User: The target is a bacterial glucan biosynthesis periplasmic MdoG C-terminal domain-containing protein: MPDQNPELGTVQATRTGIGGVVGQPRTYFSWRFAVDFSGGTLSMMDRHAGVEAVVSASRGEVELVSARPLHSINGFRAMFDLVPDDSTDPIDIRLYLRLGTQALTETWLYQYHPPAPEARPL

The starting nanobody is: QVQLQESGGGLVQAGGSLRLSCKASGIIFSIYDMTWYRQAPGKERELVALISSEGLPSTVDSVKGRFTISRDNVQNTVYLEMNNLKPEDTAVYYCNANRWGLKISYWGQGTQVTVSS

Folding the sequences together gives this model.
């Protein structure tokens, strides 16, 4: 039996783009984040583990939060949309995955620089 | 009254080390995420490191492997161990206590770190 130390999964990739729900019209601007985690105890999770993403932002609103298995990396993809406020100041964001009260990953830290409100696409 | 008091800053040669401390009072320290930020003159404030209320540390890529964040919930203190310091690490370092979901945030007054080449 391998002697696997419990350890936190780590960030493998960050991707961003226009937020929203496929097939629904956009009435406001949002920015989407997809963050891939692998390693640690994540490699032993199955699709029924109840893994959830915990995401917080210093300003704005977070929506459409999910965490789903990503088999290609033997890990998970966390996703969320950020609806920024009207400021162009940076918005600080943190995200990690957990099972119940147990943290499964290191904390992803990101500083988002929103465009000026007049430059935001719908 | 909530107070966050940073200490341990100073002048150091490149390649050197410093340990920052931030002592908190007036909060239930164990339930807060503790974060170090820094701001160089003419630059925006940036995240450096976070340690969650559960004790899980994280650092941004630019300082990964050089900086270590830790906390002592008995002494209500968060630390930042900074090794292999570089001139670009020169900034005022701020301690922050945060309950992100409740939008509650407290800031210290900052401590200067200066790294000479």
């Amino acid at each position: 039996m391998p002697d696997q130390n419990p350890e936190l999964g780590t960030v493998q990739a960050t991707r961003t783009g226009i937020g929203g729900v496929v097939g629904q019209p956009r009435t406001y601007f949002s920015w989407r984040f997809a963050v891939d985690f692998s390693g640690g105890t994540l490699s032993m999770m199955d699709r029924h583990a109840g893994v959830e993403a915990v995401v917080s932002a210093s300003r704005g609103e977070v929506e459409l939060v999910s965490a789903r298995p990503l088999h290609s990396i033997n890990g998970f993809r966390a996703m969320f949309d950020l609806v920024p406020d009207d400021s162009t100041d940076p918005i600080d964001i943190r995200l990690y995955l957990r099972l119940g009260t147990q943290a499964l990953t290191e904390t992803w830290l990101y500083q988002y620089h929103p465009p000026a409100p007049e430059a935001r696409p719908l | 009254q909530v107070q966050l008091q940073e200490s341990g800053g100073g002048l150091v040669q490149a390649g050197g080390s410093l340990r920052l401390s931030c002592k908190a009072s007036g909060i239930i320290f164990s339930i807060y995420d503790m974060t170090w930020y820094r701001q160089a003159p003419g630059k925006e404030r940036e995240l450096v490191a976070l340690i969650s209320s559960e004790g899980l540390p994280s650092t941004v890529d630019s300082v990964k492997g050089r900086f270590t964040i830790s906390r002592d919930n008995v002494q209500n203190t968060v630390y930042l161990e900074m090794n292999n310091l570089k001139p670009e690490d020169t900034a005022v370092y701020y301690c922050n206590a945060n309950r992100w979901g409740l939008k509650i945030s407290y800031w210290g007054q900052g401590t200067q770190v200066t790294v000479s080449s």

Where does it sit?

Reply: On a patch of target strands and loops. Binder D33 forms a salt bridge with target R94, CDR2 lies against target A103, T107 and L109, and W100 in CDR3 covers target S56, A57, S58, D92 and R94. The framework also touches target D92. Numbering is sequential along each chain, not an antibody scheme. All structures and binding effects here are computed, so they are plausible estimates rather than measurements.

User: The first trial is L56S in CDR2, where the leucine rests against target A103. What happens?

Reply: The predicted effect is strongly positive, and this becomes the reference, the design that further swaps build on and are compared with. The pose shifts. The serine touches target Y96 and hydrogen-bonds to the backbone of target T105 and T107, and to the T107 side chain. Binder S52 and E54 also reach target Y96, while framework bonds to target D92 and H113 disappear. A small hydroxyl side chain probably suits this exposed backbone better than leucine.

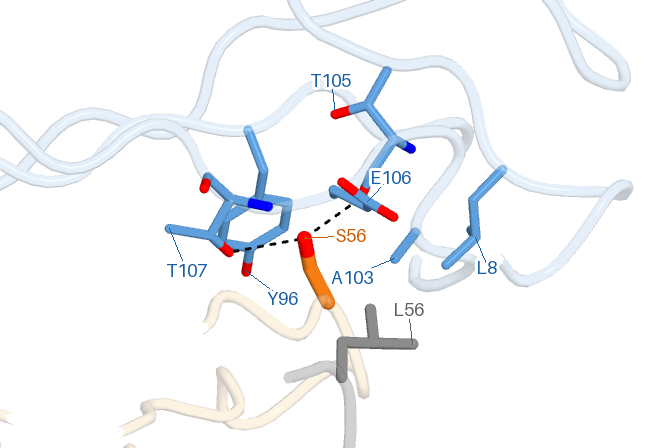
L56S near target Y96, A103, T105 and T107, with the old side chain gray, the new one orange and target residues blue. Each close-up shows one of several predicted models, with close polar atoms joined by dashes; the text counts only contacts that most of the models share.

User: What about S56P, replacing that hydrogen-bonding serine?

Reply: It ranks lower. Proline touches target L8, Y96, A103 and E106 and keeps the main-chain bond to target T107, but these contacts apparently cannot make up for the hydroxyl.

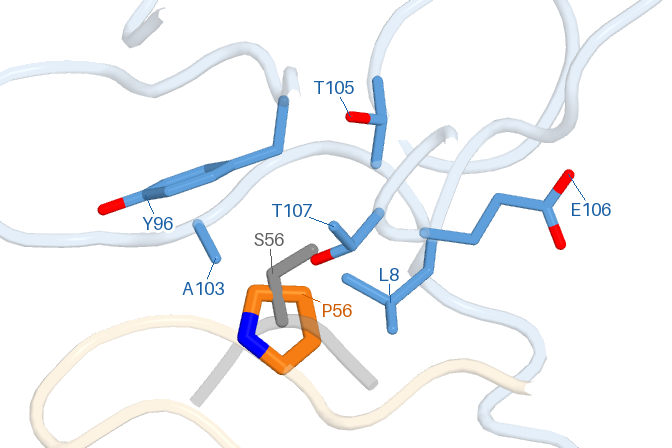
S56P among target L8, Y96, A103, E106 and T107.

User: And D33S in CDR1, where the aspartate pairs with target R94?

Reply: The predicted effect is strongly negative, and no reliable pose emerges. Serine is short and neutral, so the missing salt bridge is the likely cause.

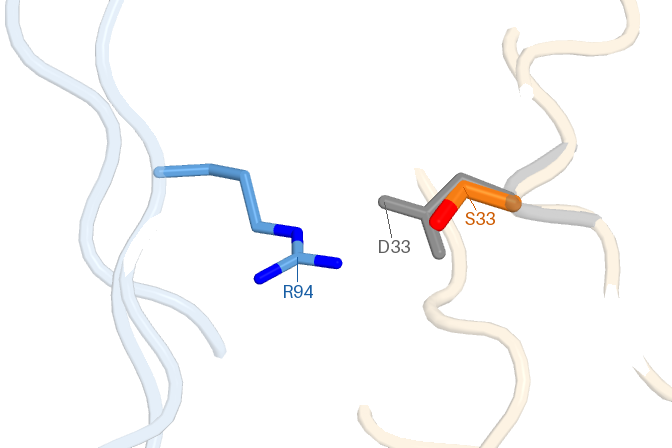
D33S beside target R94, laid onto the reference pose.

User: Next come S52A and P57L. The serine touches target Y96, while the proline touches target L8 and E106 and bonds backbone to backbone with target T107.

Reply: Together they rank far lower, and the nanobody's placement becomes uncertain. Proline may hold CDR2 in shape for backbone pairing, but either swap could be responsible.

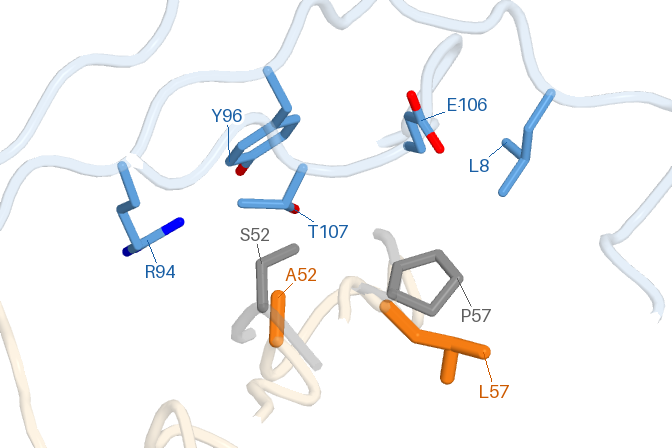
S52A and P57L with target L8, Y96, E106 and T107.

User: How about D33N with S53T? The aspartate is target R94's partner, and the serine only grazes target Y96.

Reply: This pair ranks far below the reference, without a dependable pose. Asparagine keeps roughly the shape of aspartate but lacks its charge, which suggests the charge matters, although S53T may contribute.

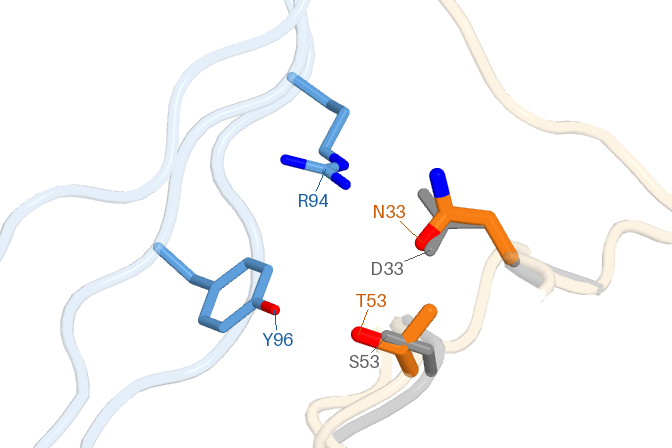
D33N and S53T near target R94 and Y96, overlaid on the reference pose.

User: What do S58F and K103R do? Binder S58 touches target T107 and L109 and bonds to the T107 backbone. Binder K103, in CDR3, bonds to the backbone of target A57 and touches target S58.

Reply: Their predicted effect is positive, and both enter the reference. Phenylalanine lies against target T107 and L109 without the hydrogen bond, and arginine rests on target R59 despite the like charge. Nonpolar contact with the leucine might help, but the contacts give no clear explanation, and neither swap can be credited alone.

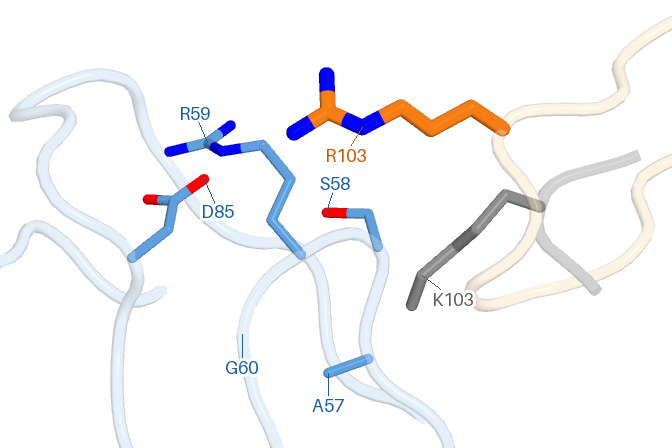
K103R beside target A57, S58, R59 and G60.

User: What if D33Q puts glutamine in place of the aspartate facing target R94?

Reply: The design ranks far lower and has no trustworthy pose. Glutamine can form hydrogen bonds, but a longer, neutral side chain seems a poor substitute for the carboxylate.

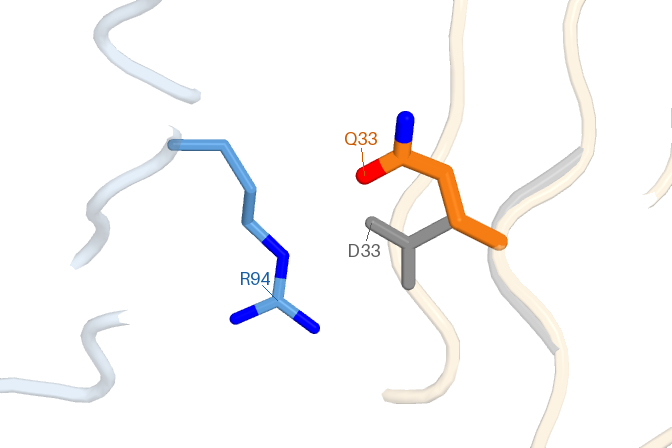
D33Q and target R94, superimposed on the reference pose.

User: Take E54D with P57L. The glutamate touches and hydrogen-bonds to target Y96 and forms a salt bridge with target R98. The proline meets target L8 and T107.

Reply: A large negative effect is predicted, with the pose unresolved. P57L appears in both this pair and the one with S52A, which casts suspicion on it without isolating it.

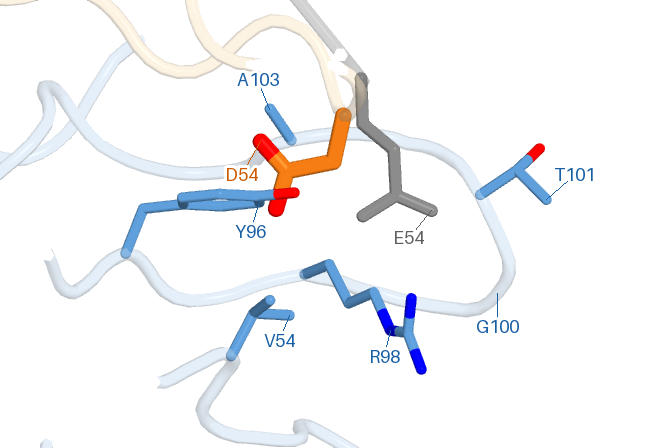
E54D near target Y96, R98 and T101, placed on the reference pose.

User: And G55Y with F58Y? The glycine just brushes target A103, and the phenylalanine lies on target T107 and L109.

Reply: They rank far lower, leaving no credible placement. The loop may need glycine's flexibility, or one of the tyrosines may not fit.

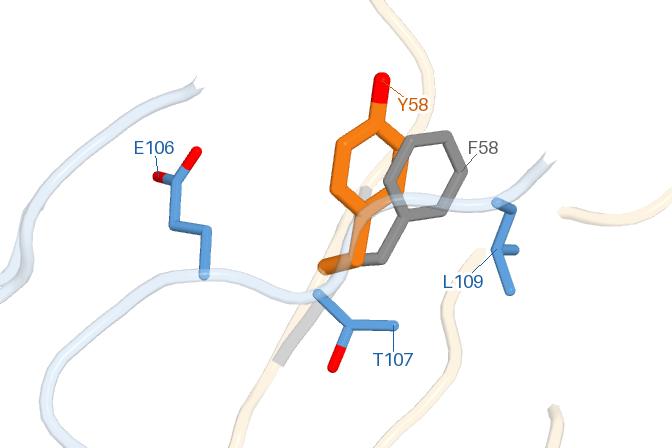
F58Y by target E106, T107 and L109, laid onto the reference pose.

User: What about D33W and G55F, changing target R94's partner and the same glycine near target A103?

Reply: The predicted effect is strongly negative, again with no settled pose. Losing the charge could be enough, though the added bulk may also interfere.

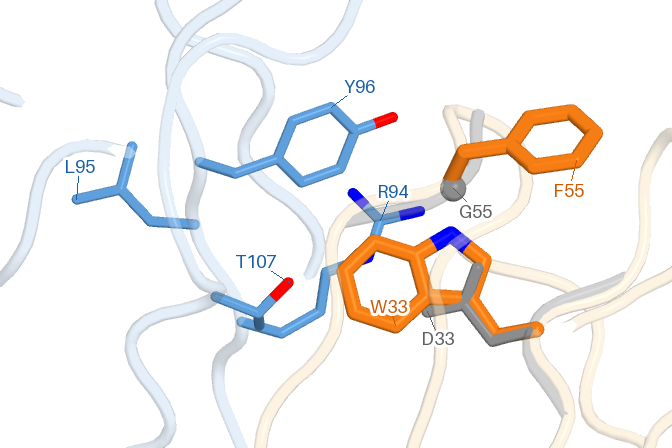
D33W and G55F near target R94, Y96 and T107, shown on the reference pose.

User: F58G removes the ring that lies on target T107 and L109. How does it fare?

Reply: It ranks higher and becomes the reference. Glycine hardly contacts either residue, but binder Y37 regains its bond to target D92, binder L50 meets target R94, and binder E54 reaches target T101. Binder W100 loses contact with target D92. Removing the ring plausibly lets the surrounding residues settle closer.

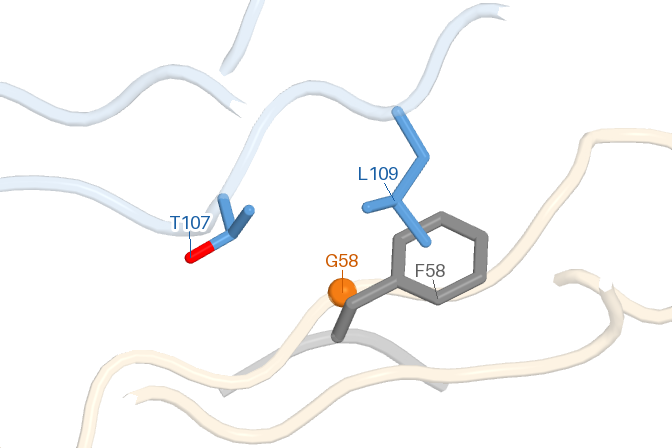
F58G opposite target T107 and L109.

User: Next are S52T and E54D. Both old residues touch target Y96, and the glutamate also engages target R98 and T101.

Reply: The ranking is essentially unchanged, so the reference stays. Both new residues touch target Y96, and aspartate keeps the hydrogen bond there and the salt bridge to target R98, though it packs less. Either acid seems to serve, which points further toward P57L as the problem in the earlier E54D pair.

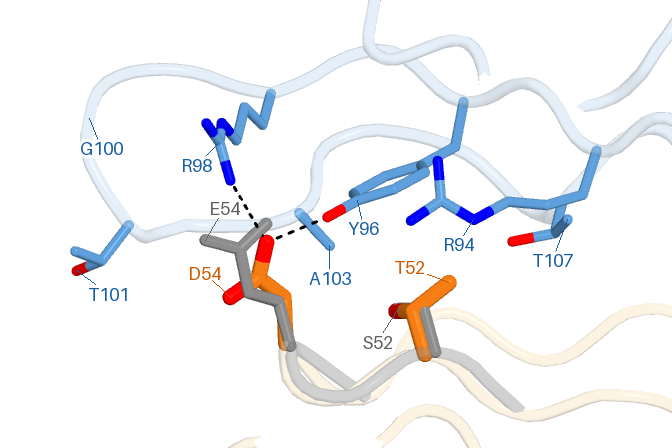
S52T and E54D with target Y96, R98 and T101.

User: What does S56G do? That serine touches target Y96 and bonds to target T105 and T107.

Reply: Its predicted effect is negative. Glycine keeps only the main-chain bond to target T107. With leucine, proline and glycine all ranking below serine, the hydroxyl appears to matter beyond small size.

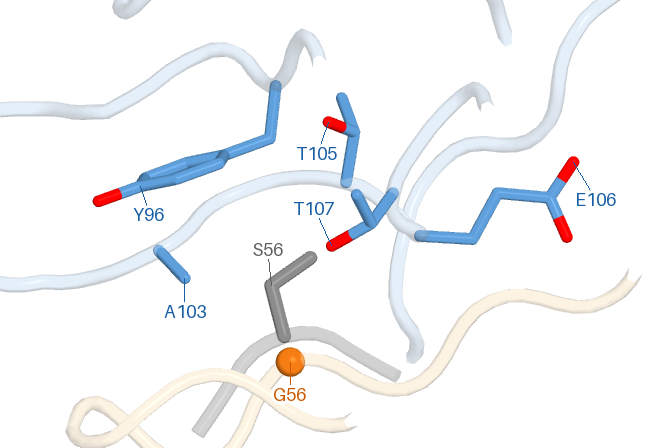
S56G beside target Y96, T105 and T107.

User: How about L50F with T59S? The leucine contacts target R94, T107 and L109, while the threonine scarcely reaches target L109.

Reply: The pair ranks lower. Both new residues keep the same partners, but binder V60 loses contact with target L109. The larger ring may prop the surfaces apart, though T59S could share the blame.

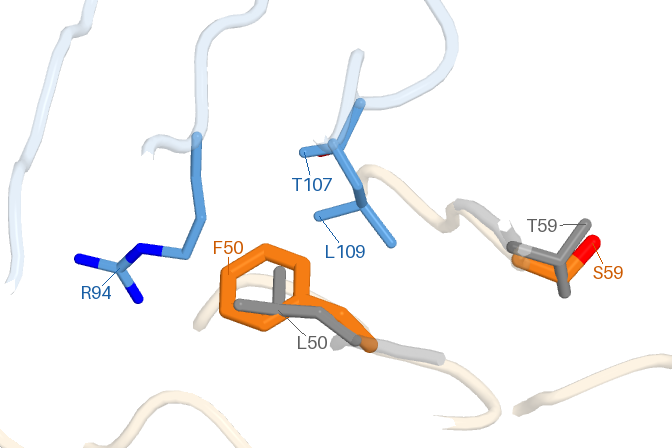
L50F and T59S near target R94, T107 and L109.

User: And L50F with P57I, replacing that leucine and the proline at target L8 and T107?

Reply: This ranks far lower. Isoleucine keeps the backbone pairing but leaves target L8. Binder F50 and V60 both miss target L109, and binder S56 loses its main-chain bond to target T107. The drop is larger than with the other L50F pair, consistent with proline organizing the loop.

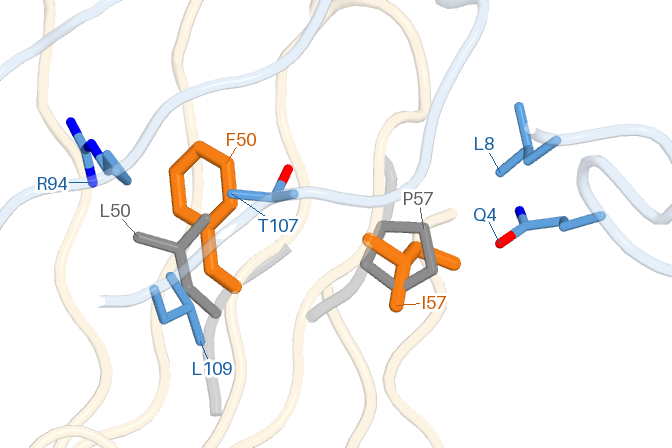
L50F and P57I with target L8, R94, T107 and L109.

User: What about E54T, at the glutamate that meets target Y96, R98 and T101?

Reply: The predicted effect is large and negative. Threonine retains the hydrogen bond to target Y96 but loses the packing and the salt bridge. Since aspartate is tolerated alongside S52T, charge probably matters more than length.

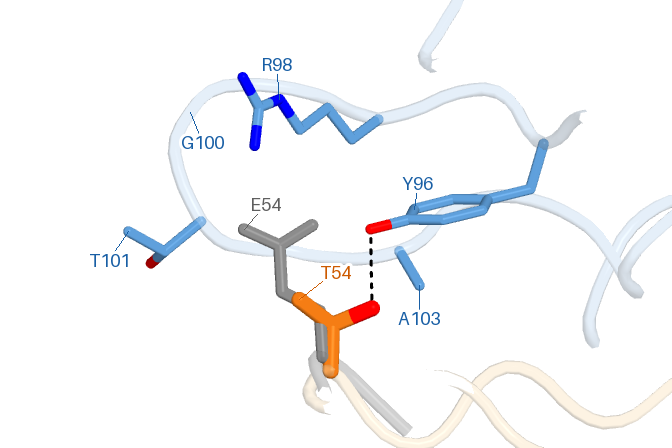
E54T facing target Y96, R98 and T101.

User: G58Y puts tyrosine where glycine skims target T107 and L109. What follows?

Reply: It ranks far below the reference. Tyrosine touches target L109, but the pose shifts and the contacts gained with F58G are lost. Binder R103 also moves near the like charge of target R59. Bulk probably displaces the nanobody, and since phenylalanine is tolerated better, the hydroxyl may add to the mismatch.

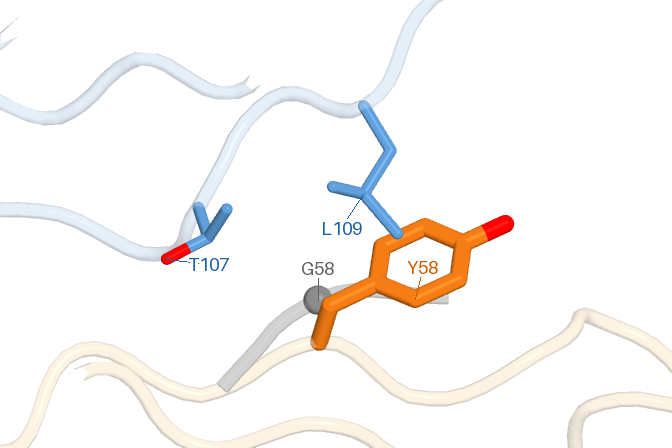
G58Y against target T107 and L109.

User: Which design ranks highest overall?

Reply: The one carrying L56S, S58G and K103R, which ranks far above the start and has a confidently predicted interface: QVQLQESGGGLVQAGGSLRLSCKASGIIFSIYDMTWYRQAPGKERELVALISSEGSPGTVDSVKGRFTISRDNVQNTVYLEMNNLKPEDTAVYYCNANRWGLRISYWGQGTQVTVSS

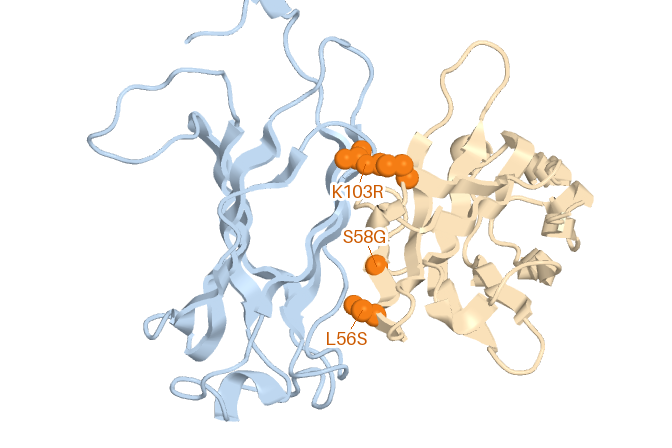
The final complex, with the target pale blue, the binder pale orange and side chains that differ from the start as orange spheres.

User: So what does this target want from a binder?

Reply: The predictions favor acids facing its arginines: aspartate at binder position 33 for target R94, and glutamate, or perhaps aspartate, at 54 for target R98 and Y96. They favor serine at binder position 56 to hydrogen-bond with target T105 and T107, and glycine at 58 to allow a close approach.

Binder P57, which pairs with the target backbone, looks worth keeping, as do binder G55 and L50, though that evidence comes from paired swaps. Binder L47, L50 and V60 cover target L109, binder Y37 bonds to target D92, and binder W100 lies across target S56 to S58 and R94. Binder R103 bonds to the backbone of target S58 and G60, but its separate benefit is unknown.

For predicted binding, avoid neutral residues at binder positions 33 and 54, loss of the hydroxyl at 56, tyrosine at 58, and probably bulkier replacements at 50, 55 and 57.